Tuning a nanobody against a RelE/StbE toxin

The nanobody covers two neighboring features of its target: an exposed strand at the N-terminus, and a largely hydrophobic patch formed by two helices. The target is a RelE/StbE family mRNA interferase toxin from Candidatus Nomurabacteria. Nothing here was measured: every structure and outcome comes from structure prediction.

Target sequence: MKIIPGKKFEKKVAKLPLVVQKALSSKLIIFVSNPFAVVLNNHQLHREKKQYRSINITADYRILYEQYDEDTVRLIDIDTHSNLY

Starting nanobody: QVQLVESGGGSVQAGGSLRLSCAASGQTSSIKVMGWFRQAPGKEREGVAALLLSGGAEYYADSVKGRFTVSLDNAKNTVYLQMNSLKPEDTALYYCAAPNDRPILLALMRDADYWGQGTQVTVSA

The two are predicted to dock like this:
Amino acid sequence: MKIIPGKKFEKKVAKLPLVVQKALSSKLIIFVSNPFAVVLNNHQLHREKKQYRSINITADYRILYEQYDEDTVRLIDIDTHSNLY
Amino acid sequence: QVQLVESGGGSVQAGGSLRLSCAASGQTSSIKVMGWFRQAPGKEREGVAALLLSGGAEYYADSVKGRFTVSLDNAKNTVYLQMNSLKPEDTALYYCAAPNDRPILLALMRDADYWGQGTQVTVSA
């Protein structure tokens, strides 16, 4: 799997608390081996965001991502659930 | 302690190729990600590519996707950056970096614990 973090995503991650950054790392390891692992709660978004999928990083934090092709994922955004939806 | 040594830099014409190497030595068992950064004069250091050493997930900046490839030689503890279709804007000092206990993404690696000395890549028009 190839992962392309967007510039927006990178900037937001850099400002997150270290504990959230560690959780992000752990969940990304799970994601690359099993994108639909139950712990990730991977699901498609609705309406104008239907091209994006969401995975859980912590109780509050989510990643939005886009499946670019069969092997490649673009990481679009990271934030709390309330800020993303 | 971990030491990172880059090699393979040089001068090429636009459209050319180079392969950079990053050899790791010392207490390497704690390293889970190795990445490549670059810094052009007067610009901020930016992430280029990274490799998760277990599982082989590859991370690329948009600007190099499809042109650059990371790979690992486990036997030599060496990560490579194959750079194809080089452009003048790829001219920079290229660094290898490794976080000790930090997350895997390129943005997170800007605060990596281990850095090489850098190798210069110059691409002429």

Numbering runs sequentially along each chain, not by an antibody scheme. The binder's Glu58, in CDR2, and framework Tyr60 pair backbone to backbone with the target strand, while CDR3 lies across the helices. Each variant is compared with the working design, the best so far.

The first variant is Tyr59Val/Arg102Lys. Tyr59 rests on target Ile3, while Arg102 in CDR3 has no steady partner. The pair is computed to be strongly favorable and becomes the working design. Val59 meets target Pro5, Lys102 grazes Ser25 and Ile29, and binder residues 52, 58 and 60 gain contacts. Valine may suit the strand pairing, though either swap could be responsible.

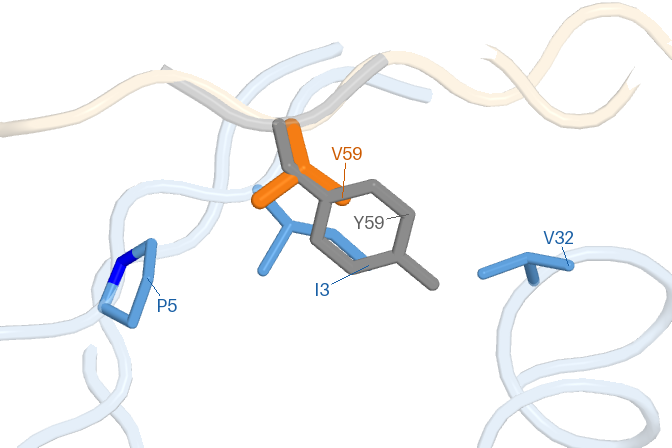
Tyr59Val near target Ile3, Pro5 and Val32, with the old side chain gray, the new one orange and target residues blue. Each close-up shows one of several predicted models, with close polar atoms joined by dashes; the text follows the consensus of the predictions, so the two can differ.

Pro103Ala changes a CDR3 proline that only brushes target Ser25. It is computed to be strongly unfavorable. Alanine brushes the same serine, but the binder shifts and loses contacts with target Lys2, Val13 and Ile29. Proline's rigidity may be steadying this version of the loop.

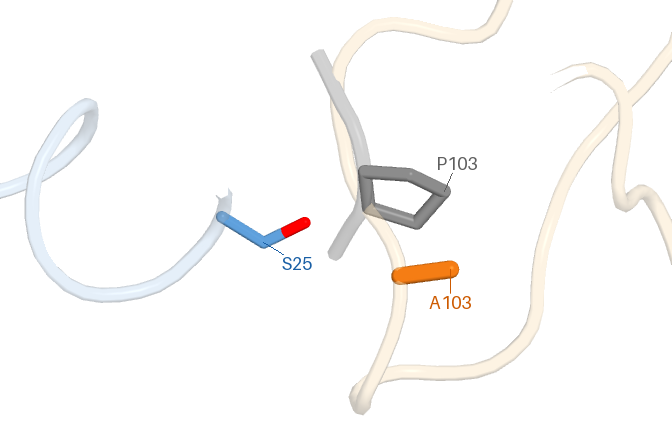
Pro103Ala beside target Ser25.

Ala107Pro replaces a CDR3 residue lightly touching target Glu10 and Val13. The computed effect is neutral, so alanine stays. Proline settles against Glu10, apparently to no net benefit.

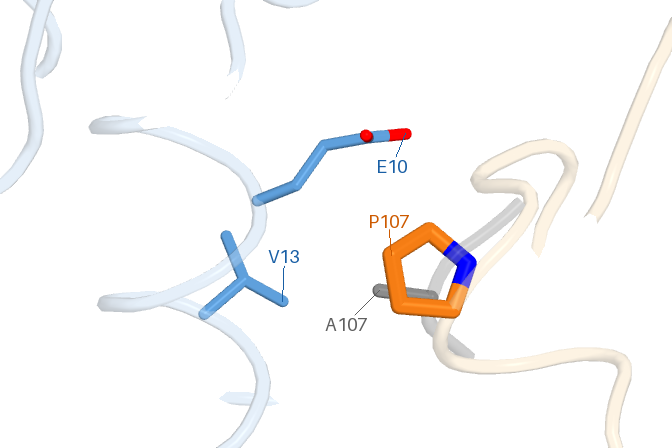
Ala107Pro with target Glu10 and Val13.

Next door, Leu106Phe alters a side chain that just reaches target Glu10. This swap is computed to be strongly favorable and is kept. Phe106 lies against Pro5 and Glu10, with a backbone hydrogen bond to the latter, and binder Ala107 gains target Ala14. The flat ring probably fits between strand and helix better than leucine.

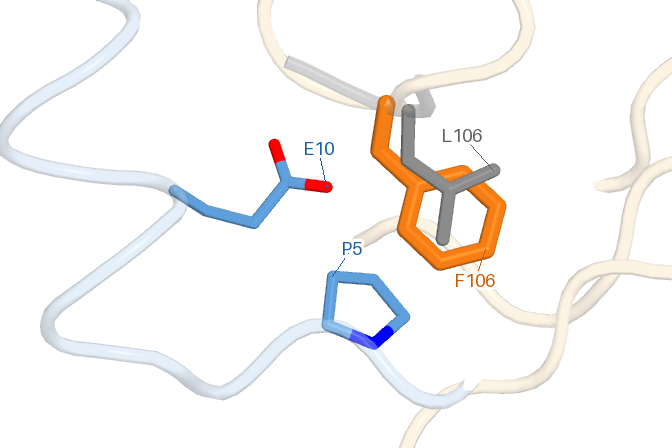
Leu106Phe with target Pro5 and Glu10.

Leu105Tyr changes the CDR3 residue nestled among target Phe9, Val13, Leu24 and Leu28. The result is computed to be strongly unfavorable. Tyrosine hydrogen-bonds to Ser25 and the Gln21 backbone but loses Phe9. The new bonds seem a poor trade for leucine's fit in this greasy patch.

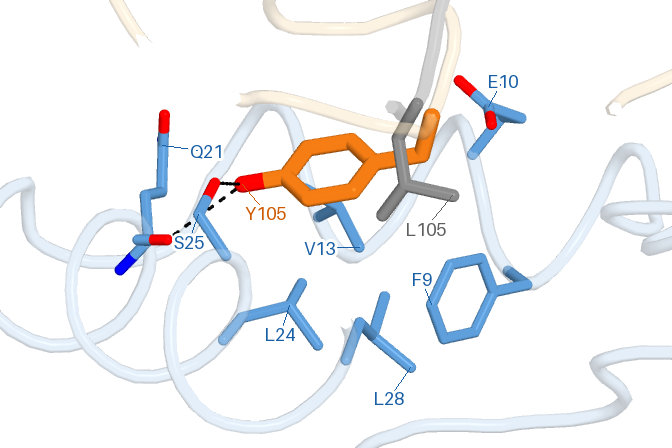
Leu105Tyr among target Phe9, Val13, Gln21, Leu24, Ser25 and Leu28.

Glu58Gln removes the charge from a residue that bonds, backbone to backbone, with target Met1 and Ile3 and leans on Lys2. It is computed to make little difference, and glutamate stays. Glutamine preserves all these contacts, suggesting the charge matters little.

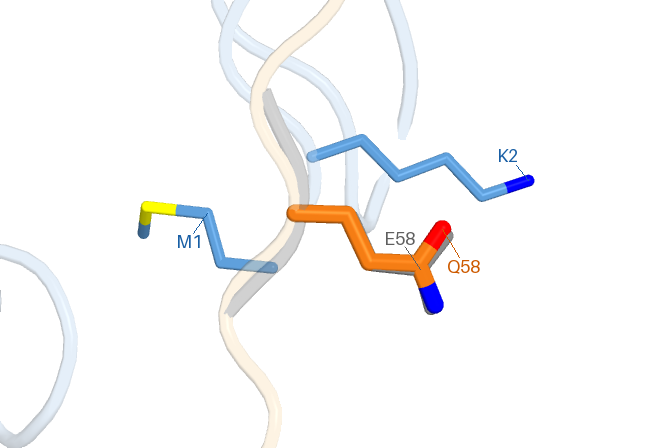
Glu58Gln beside target Met1 and Lys2.

Phe106His swaps the ring resting on target Pro5 and Glu10. The change is computed to be strongly unfavorable. Histidine finds no stable contact, the binder moves, and its Ala107 lets go of Glu10. A smaller, more polar ring probably cannot anchor the loop.

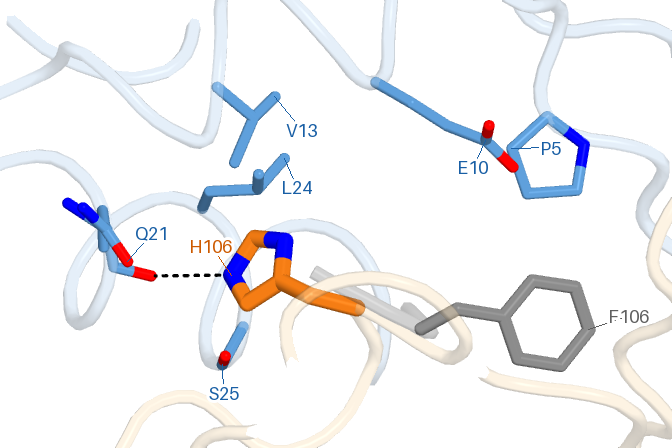
Phe106His with nearby target residues, including Pro5 and Glu10.

Pro103Ala returns, now alongside Phe106, with the proline still skimming target Ser25. This time it is computed to be favorable, and it joins the working design. Alanine makes the same faint contact, so contacts do not explain the reversal. Perhaps a loop anchored by Phe106 no longer needs proline's stiffness.

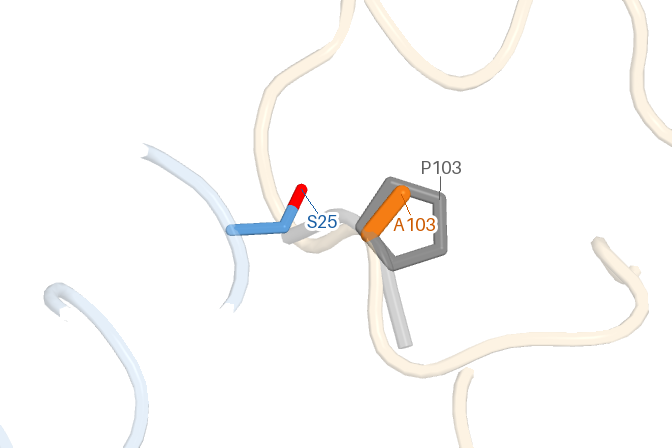
Pro103Ala next to target Ser25, in the Phe106 background.

Glu58Thr/Met109Glu changes both the residue paired with target Met1 and Ile3 and a CDR3 methionine with no regular target contact. Together they are computed to be strongly unfavorable. The prediction yields no reliable binding arrangement, so there are no contacts to interpret, and neither swap can be singled out.

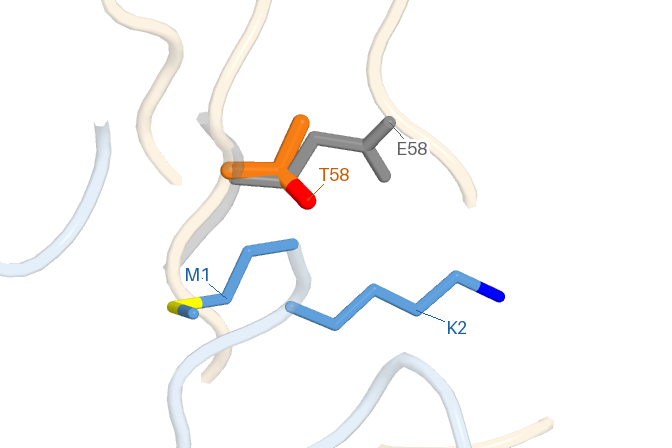
Glu58Thr with target Met1 and Lys2.

In Ile104Tyr/Phe106Tyr, the outgoing isoleucine touches target Leu28, and the phenylalanine Pro5 and Glu10. This pair is computed to be strongly unfavorable. The binder repositions: Tyr104 merely grazes Ser25, while Tyr106 leaves Glu10 for Phe9, Val13, Leu24 and Leu28, keeping Pro5. Binder Leu105 loses Phe9, so the bulkier residues may be crowding it out.

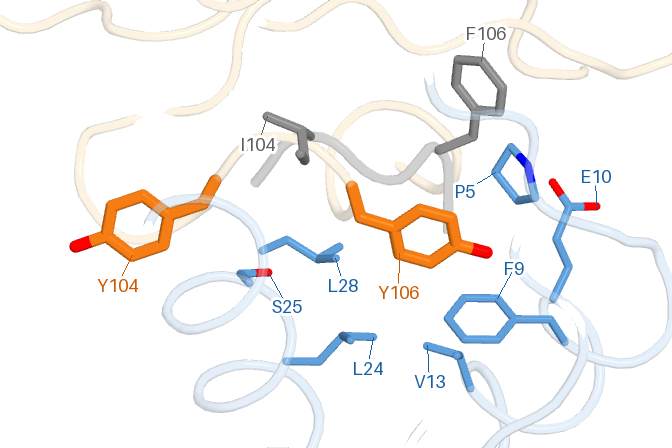
Ile104Tyr/Phe106Tyr, with the old binder laid onto the new pose, near target Pro5, Phe9, Glu10, Ser25 and Leu28.

Glu58Asp shortens the side chain lying along target Lys2 by one carbon. The swap is computed to be strongly unfavorable. Its backbone bonds survive, but the Lys2 contact goes, the binder shifts, and residues 106 and 107 lose their hydrogen bonds to target Glu10. Since glutamine was tolerated, length seems to matter more than charge.

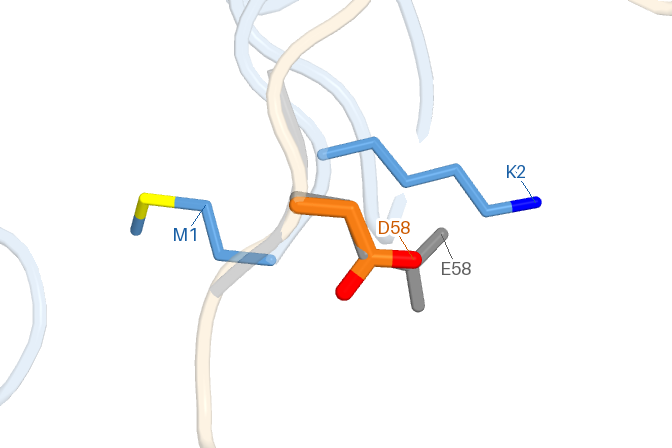
Glu58Asp beside target Met1 and Lys2.

Phe106Trp/Leu108Lys changes the ring on target Pro5 and Glu10, plus the CDR3 leucine on Val13 and Gln21. The combination is computed to be strongly unfavorable. Tryptophan keeps only Glu10, and lysine hardly reaches Gln21 and Ser25. An oversized ring, a charge beside hydrophobic Val13, or both could be the cause.

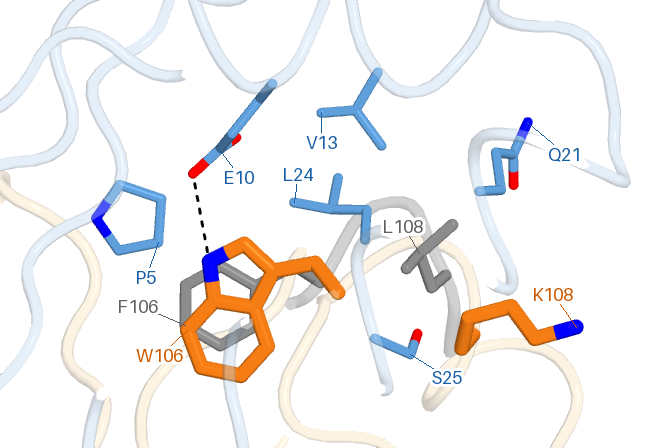
Phe106Trp/Leu108Lys with target residues including Pro5, Glu10, Val13 and Gln21.

Ala107Tyr enlarges a residue that now touches target Glu10, Val13 and Ala14 and hydrogen-bonds to Glu10 through its backbone. The computed outcome is about even, and alanine remains. Tyrosine holds Val13 and Ala14 but gives up Glu10. Binder Leu108 gains target Leu24 while other loop contacts lapse, so gains and losses may cancel.

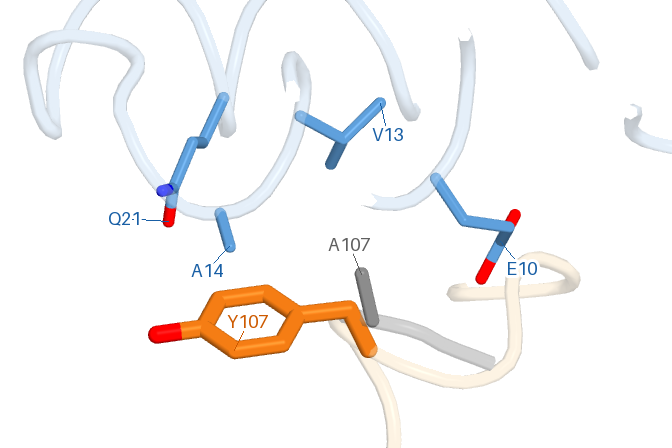
Ala107Tyr with target Glu10, Val13, Ala14 and Gln21.

Lys102Thr/Phe106Ile replaces a lysine resting on target Ile29 and the ring on Pro5 and Glu10. The two are computed to be strongly unfavorable. Threonine only skims Ser25, and isoleucine has no lasting contact. Both may lack the necessary reach, though their effects cannot be separated.

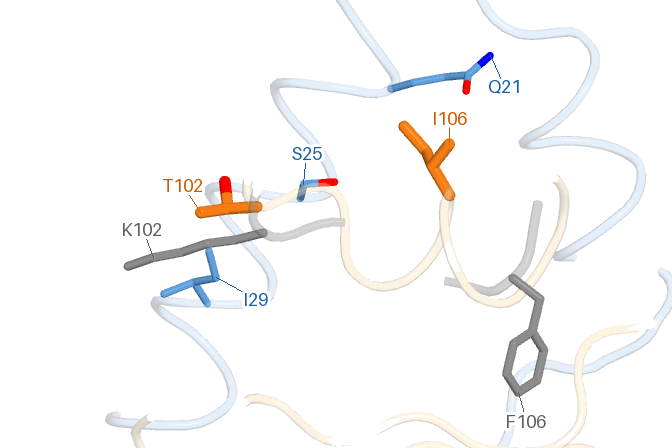
Lys102Thr/Phe106Ile, with the old binder laid onto the new pose, near target Gln21, Ser25 and Ile29.

Leu108Gly removes the side chain covering target Val13 and Gln21. That is computed to be unfavorable. Glycine makes no steady contact, and binder Leu105 also loses Val13. The leucine probably both covers the helix surface and supports its neighbors.

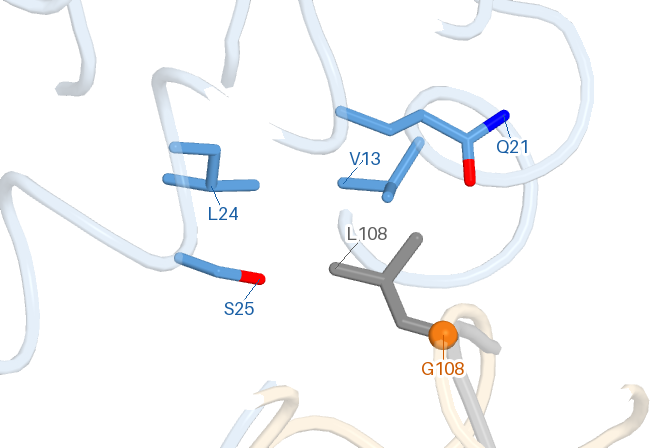
Leu108Gly with target Val13, Gln21, Leu24 and Ser25.

Val59Tyr restores the starting residue in place of the valine on target Pro5. The reversion is computed to be unfavorable. Tyrosine returns to Ile3 and leaves Pro5. This isolates one half of the first variant and suggests that valine contributes in its own right.

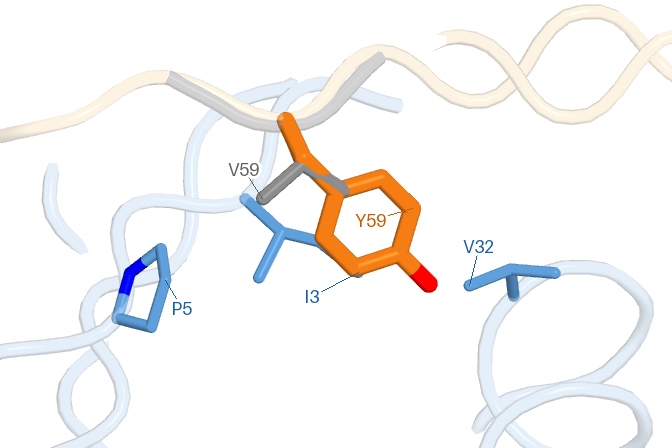
Val59Tyr near target Ile3, Pro5 and Val32.

The best design overall carries Tyr59Val/Arg102Lys/Pro103Ala/Leu106Phe. It is computed to be strongly favorable relative to the start, with a confidently predicted interface.

Final nanobody: QVQLVESGGGSVQAGGSLRLSCAASGQTSSIKVMGWFRQAPGKEREGVAALLLSGGAEVYADSVKGRFTVSLDNAKNTVYLQMNSLKPEDTALYYCAAPNDKAILFALMRDADYWGQGTQVTVSA

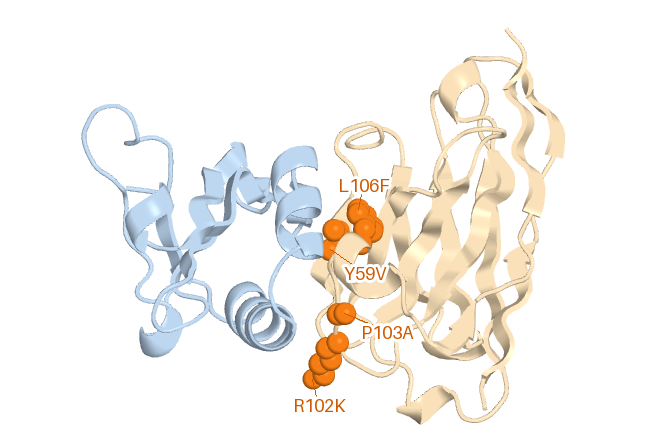
The final complex, with the target pale blue, the binder pale orange and side chains that differ from the start as orange spheres.

Along the target's strand, the predictions favor backbone pairing from binder positions 58 and 60, a glutamate or glutamine at 58 long enough to reach Lys2, and compact Val59 on Pro5. Framework Asp62 and Lys65, never varied, add a salt bridge to target Arg74 and a hydrogen bond to Tyr68.

On the helices, they favor hydrophobic side chains of the right size: Leu105 among target Phe9, Val13, Leu24 and Leu28, Phe106 on Pro5 and Glu10, and Leu108 on Val13 and Gln21. Binder Ile104 and Lys102 touch Leu28 and Ile29, though neither was changed alone. Position 107 tolerates variety, and alanine at 103 is favored only with Phe106 in place. The predictions argue against shortening 58, tyrosine at 59 or 105, and stripping 108. Every variant that replaced Phe106 also fared much worse, although only histidine was tried by itself.